The target is small ribosomal subunit protein bS20 from Chrysiogenaceae.

Target sequence: MAHTSSARKRIRQSQKKHARNSYVKTTLRTFNKKFNKAVEAGDKEQVQTLFRQCQKKFSQAAAKGVIHKNTASRKVSRLAQAAKKVLVES

Starting nanobody binder, numbered sequentially along the chain: EVQLQASGGGLVQPGGSLRLSCAASGITISEVAMSWYRQAPGKQREVVATIFTWGMIDYQDSVEGRFTISRDMAKNTVYLQMNSLKPEDTAVYFCNALDFTPRFVEYWGQGTQVTVSS

This is the structural model for those sequences.
Amino acid sequence: MAHTSSARKRIRQSQKKHARNSYVKTTLRTFNKKFNKAVEAGDKEQVQTLFRQCQKKFSQAAAKGVIHKNTASRKVSRLAQAAKKVLVES
Amino acid sequence: EVQLQASGGGLVQPGGSLRLSCAASGITISEVAMSWYRQAPGKQREVVATIFTWGMIDYQDSVEGRFTISRDMAKNTVYLQMNSLKPEDTAVYFCNALDFTPRFVEYWGQGTQVTVSS
């Protein structure tokens, strides 16, 4: 019977999924920090570039189930409003 | 020429429903973020609902569960279904398009009045 082998496989799969999710979440936090710095500096070109990248990464993370769909949508909406203040209203 | 034509406003009793429509021309609604904003008398204009190019939707907390934003790609039209309307929903409602792919360009429609009163 393969009880131990199946248990080891499940543990490896869970560890691999956890590492991927942690990496993706760290990447999202890094982009969010970069974005906020660019907004604070009023760097219009950087804000536009970073927003496009953040939008794509949050959407991809939600599609992978790494973050909840509503969380991704809410975060992108906040980033869009911040970008708008720099790129359109200033 | 980008034009956004908002319609569907009116007078309704508390608990009632209205459906707003925003017919777009000069842009393709699947390629931009489409939003509904509202402005009550003496208040700043505020975002109510947004549908992003990839289909994600965000609602203001006060309307979530009561309002539904949707798109009809064939008609190039965005809707806001407003249920369980309250007096605090009284405002002029505006359709907004935000194109952020090469540069942030914002387009506004004219407002449509929604009045919730007994």

All structures and binding effects here are inferred by computation rather than observed.

The starting binder, the first reference, has no reliable pose, so its contacts are unknown. Would R103E with E106S, both in its CDR3 loop, likely compromise its hold on the target?

Yes, probably. The pair reverses one charge and removes another, and the pose remains uncertain.

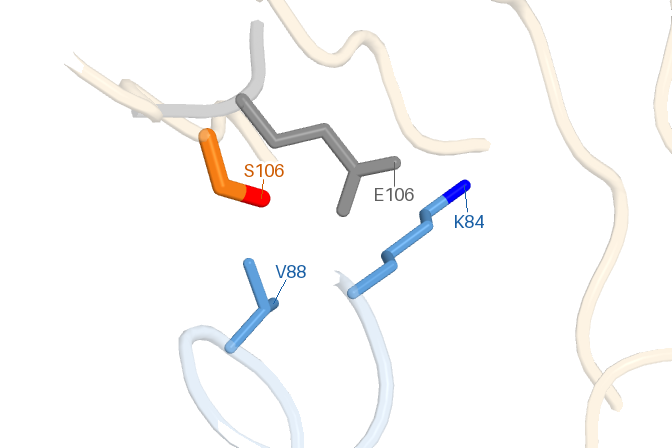
E106S near target K84 and V88, with the old side chain gray, the new one orange and target residues blue. Each close-up shows one of several predicted models, with close polar atoms joined by dashes; the text goes by what most predictions agree on, which may be fewer bonds.

How do M56V in CDR2 and T101W in CDR3 affect the binder?

The variant probably underperforms the reference. One side chain shortens and the other becomes much bulkier, but no dependable pose shows which matters.

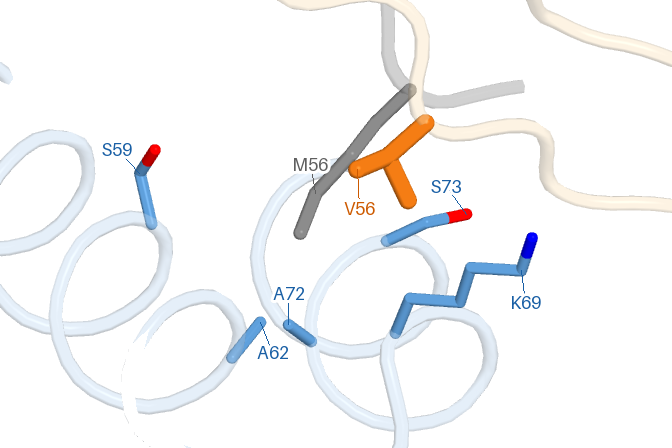
M56V near target S59, A62, K69, A72 and S73.

Is F52I, in CDR2, predicted to strengthen or weaken binding?

It is predicted to weaken it. The aromatic ring may offer something a branched chain cannot, though the binder's placement is unresolved.

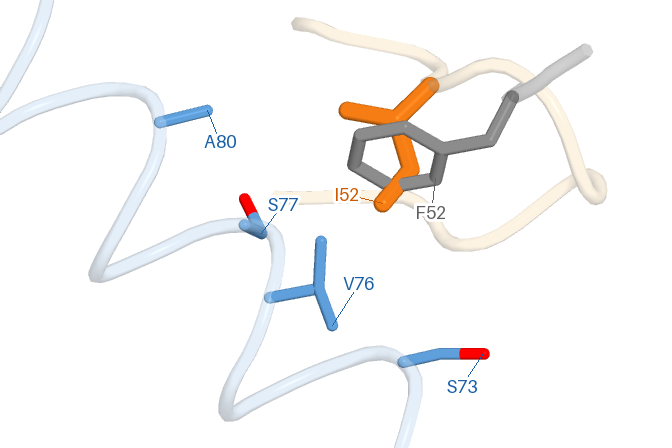
F52I near target S73, V76, S77 and A80.

Compared with the reference, does F104Y in CDR3 improve binding?

No, predicted binding declines. The change adds only a hydroxyl, whose surroundings cannot be judged without a trustworthy pose.

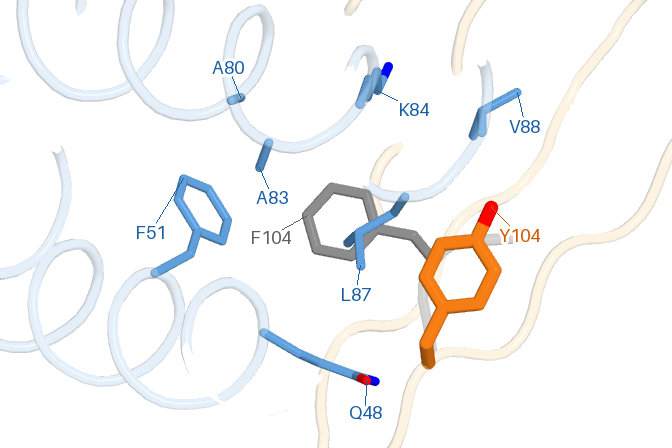
F104Y near target Q48, F51, A83 and L87.

Is F104V, at the same position, predicted to be an improvement?

No, it is a step backward, again with no settled pose. Valine may offer too little surface for packing.

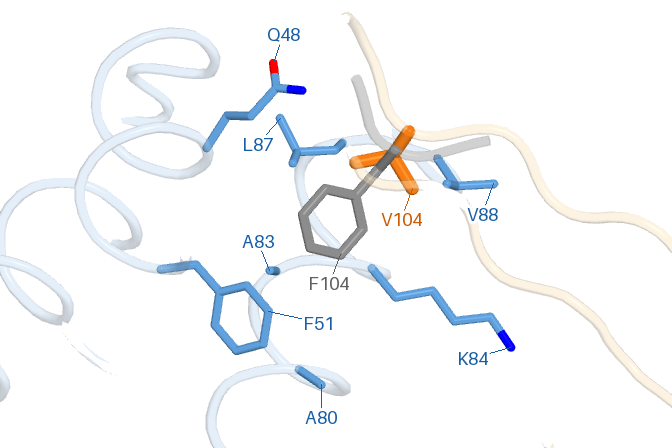
F104V near target Q48, F51, A83 and L87.

What do M56Q and F104I together do to binding?

They are predicted to impair it. The binder gains a polar amide and loses a ring, but it still docks uncertainly, and neither change can be blamed alone.

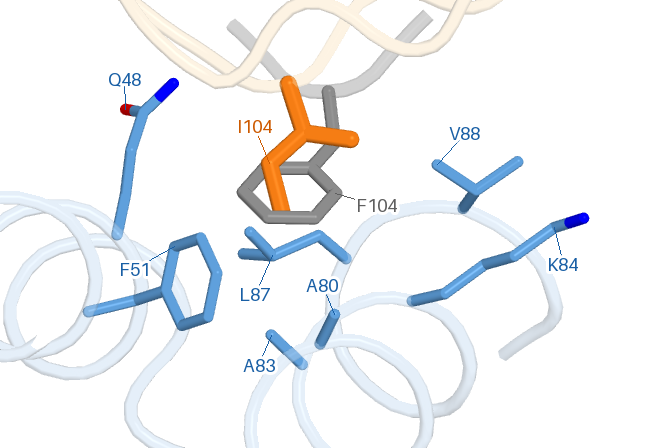
F104I near target Q48, F51, A83 and L87.

Would D58A in CDR2 with F100M in CDR3 likely compromise the binder's hold?

Yes, that is likely. A negative charge and an aromatic ring disappear together, with no reliable contacts to explain the result.

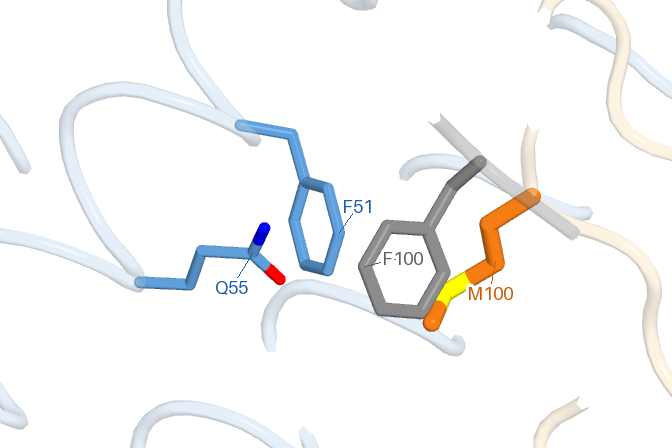
F100M near target F51 and Q55.

How does F52Y with R103L compare with the reference?

It probably underperforms. The pose is still doubtful, and the added hydroxyl's effect cannot be separated from that of the lost positive charge.

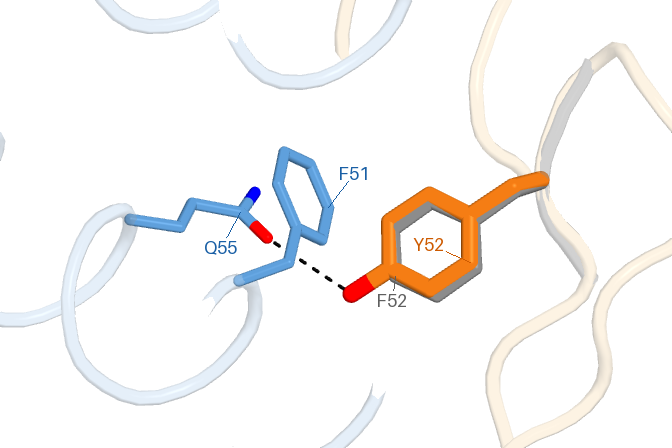
F52Y near target F51 and Q55, with the old binder laid onto the new pose.

Is P102I with E106D, both in CDR3, predicted to strengthen or weaken binding?

It is predicted to weaken it. Replacing proline and shortening the acidic side chain yields no convincing pose, leaving the cause open.

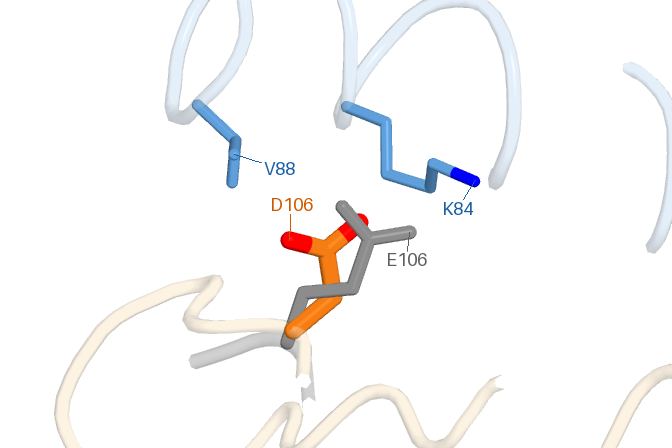
E106D near target K84 and V88.

Binder P102 still has no known contacts. Does P102G alone improve binding?

Yes, predicted binding improves, and this variant becomes the reference. A credible pose emerges, with G102 just grazing target Q48 and R52. Such light contact suggests an indirect effect, perhaps a loop shape that proline disfavors.

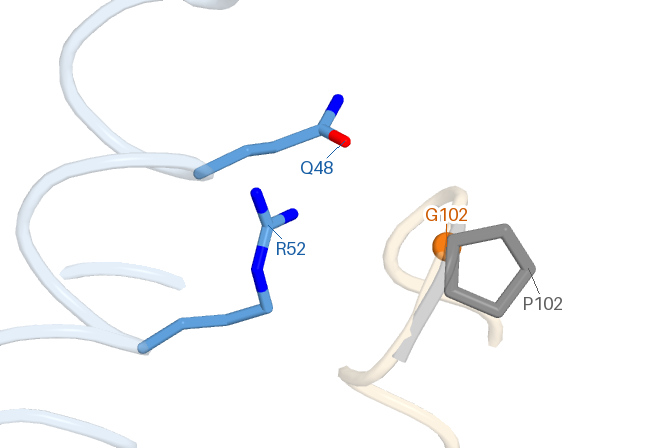
P102G near target Q48 and R52.

Binder A33, in CDR1, has no steady target contact, while W54, in CDR2, rests against target Q55, S59 and V76. Is A33V with W54Y predicted to be an improvement?

Yes, a large one, and both changes are carried forward. V33 brushes target F51 and Q55, and Y54 lies against target Q55, K56 and S59. Binder F52 now packs against target F51 and Q55, and binder T53 forms a backbone hydrogen bond with that glutamine. Meanwhile, binder F104 leaves target F51 and A83, and binder E106 is no longer near the like-charged target E89. The interface may be settling into a better fit, though neither change can take sole credit.

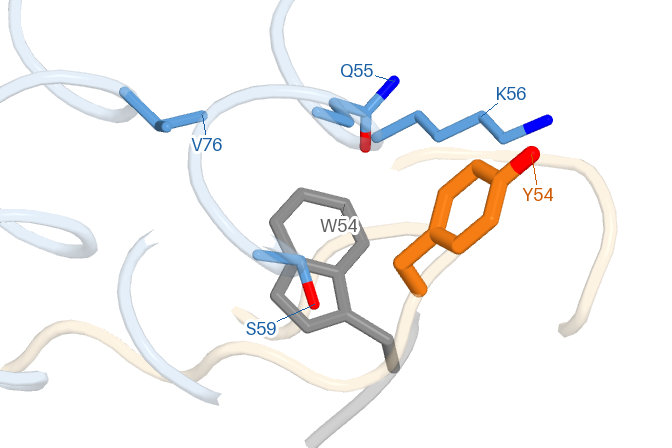
W54Y near target Q55, K56, S59 and V76.

With binder Y54 packed against target Q55, K56 and S59, what does Y54L do to binding?

It is predicted to impair it. Leucine still touches target Q55 and K56 and adds a backbone hydrogen bond with Q55, but loses S59. Binder F104 also loses its backbone hydrogen bond with target Q48. Leucine may cover this polar patch less well than tyrosine.

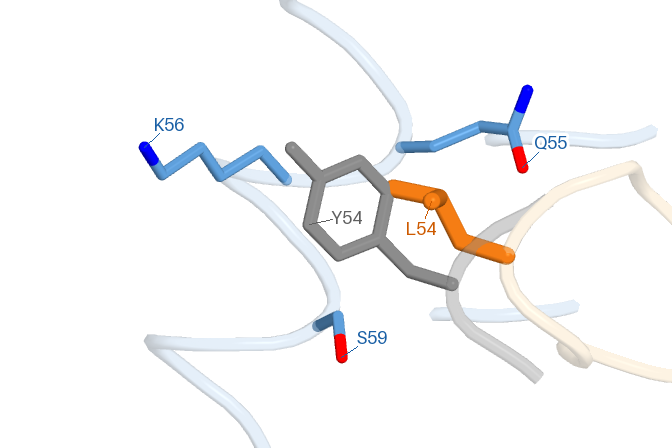
Y54L near target Q55, K56 and S59.

Binder Y54 covers that same patch, and G102 lightly touches target Q48 and R52. Would Y54D with G102L likely compromise the hold?

Yes, the predicted loss is large, and the pose becomes unreliable. Aspartate might seem to suit target K56, but it gives up the ring's packing surface. Leucine could also disturb CDR3, so the blame cannot be assigned.

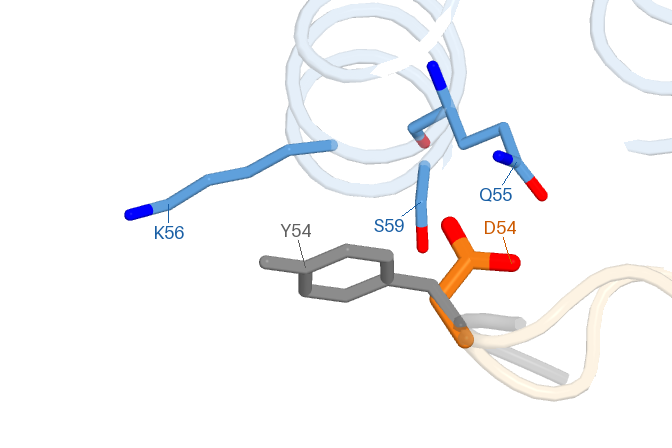
Y54D near target Q55, K56 and S59, with the variant laid onto the earlier design's pose.

How does Y54F, which removes only the hydroxyl from the ring touching target Q55, K56 and S59, compare with the reference?

It probably underperforms by a wide margin. Phenylalanine keeps the same neighbors, but binder F52 loses target F51, binder F100 loses target L87, and binder F104 loses its hydrogen bond with target Q48. The hydroxyl may suit these polar surroundings, yet the local contacts do not explain why phenylalanine fares worse than leucine.

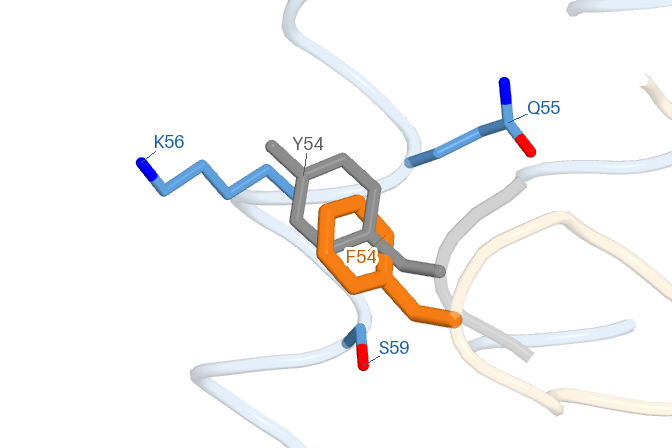
Y54F near target Q55, K56 and S59.

Binder G102 skims target Q48 and R52, while F104 packs against target L87 and V88 and has a backbone hydrogen bond with Q48. Is G102Y with F104W predicted to strengthen or weaken binding?

It is predicted to strengthen it, and both changes join the reference. Y102 makes no steady target contact. W104 packs against target K44, Q48 and L87 and hydrogen-bonds to Q48, plausibly helped by its broad ring and polar NH. Binder L98 now meets target K84, and binder D58 hydrogen-bonds to target S73, although binder Y37 loses its hydrogen bond to K84. This comparison cannot divide the credit between the changes.

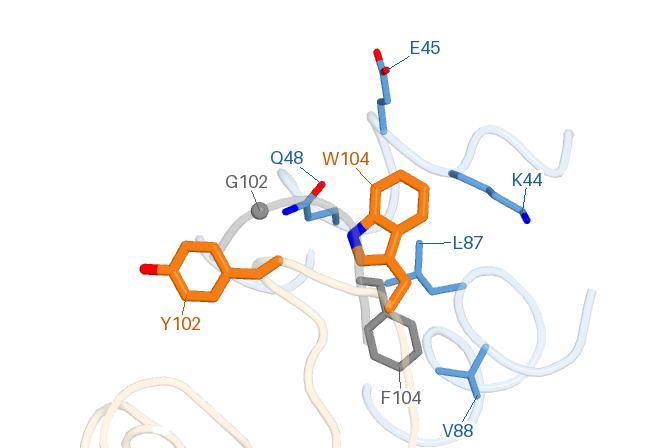
F104W and G102Y near target K44, E45, Q48, L87 and V88.

Binder M56 nestles among target F58, S59, A72, S73 and V76. Does M56L improve binding?

Yes, predicted binding improves, and leucine is kept. It touches the same residues, while binder F52 loses target F51 and Q55 and binder D58 loses its hydrogen bond to target S73. These contacts do not explain the gain, but leucine may fill this largely nonpolar hollow with less flexibility to give up than methionine.

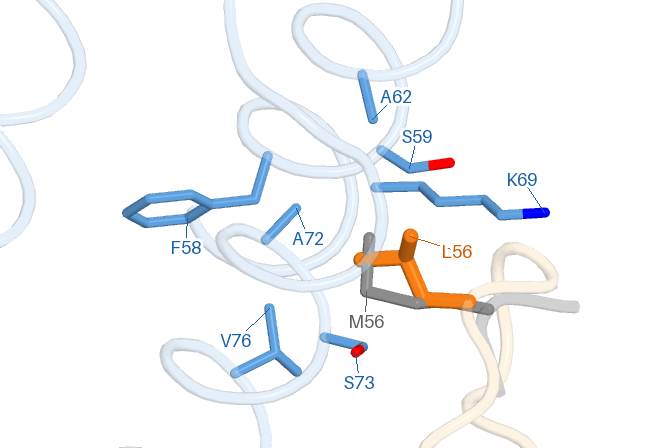
M56L near target F58, S59, A72, S73 and V76.

Neither binder I29, in CDR1, nor Y102 touches the target steadily. Is I29V with Y102G predicted to be an improvement?

No, it is a large step backward. V29 also lacks steady contact, while G102 gains a backbone hydrogen bond with target Q48. However, binder F100 loses its packing against target A80, A83 and K84, suggesting that CDR3 shifts away from a favorable fit.

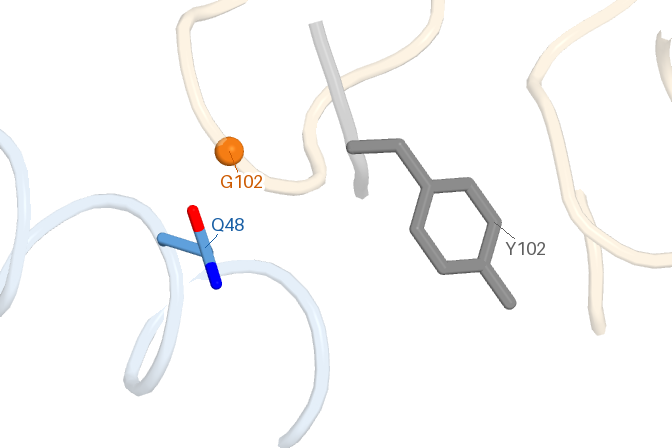
Y102G near target Q48.

What does Y102G alone, removing a ring with no steady target contact, do to binding?

It is predicted to impair it. G102 only grazes target Q48, and although binder W104 gains target A83 and V88, binder F100 loses A83, K84 and L87. Tyrosine therefore seems to help indirectly, perhaps by supporting the loop that positions F100. The steeper decline with I29V suggests that change carries its own cost.

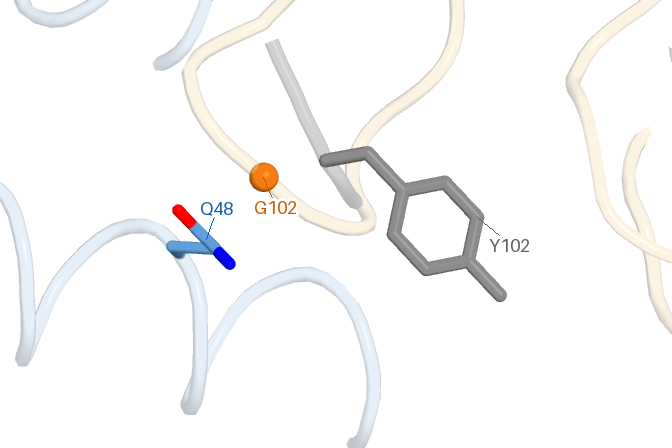
Y102G near target Q48.

The best design overall carries A33V, W54Y, M56L, P102Y and F104W. It is predicted to bind far better than the start, with a confidently modelled interface.

Final sequence: EVQLQASGGGLVQPGGSLRLSCAASGITISEVVMSWYRQAPGKQREVVATIFTYGLIDYQDSVEGRFTISRDMAKNTVYLQMNSLKPEDTAVYFCNALDFTYRWVEYWGQGTQVTVSS

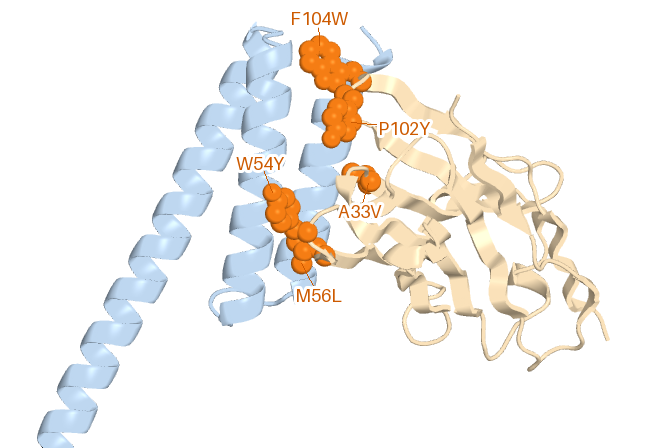
The final complex, with the target pale blue, the binder pale orange and side chains that differ from the start as orange spheres.

The predictions favor a binder that grips this helical target with both CDR2 and CDR3. In CDR2, they favor tyrosine at 54 against target Q55 and K56, and leucine at 56 among target F58, A72 and V76. Binder F52 adds aromatic packing on target V76 and S77, while binder T53 hydrogen-bonds to target Q55.

In CDR3, the favored arrangement puts phenylalanine at 100 against target F51, A80, A83, K84, L87 and V88, tryptophan at 104 beside target K44, Q48 and L87, and tyrosine at 102 as likely loop support. Acidic side chains complement the target's positive charges in the model, with binder D58 and D61 forming salt bridges to target R74, and binder E106 to target K84.

The predictions argue against leucine or phenylalanine at binder position 54, isoleucine at 52, valine or tyrosine at 104, and a return to glycine at 102, though the single changes at 52 and 104 are judged without a reliable pose. They also caution against trimming a side chain merely because it does not touch the target.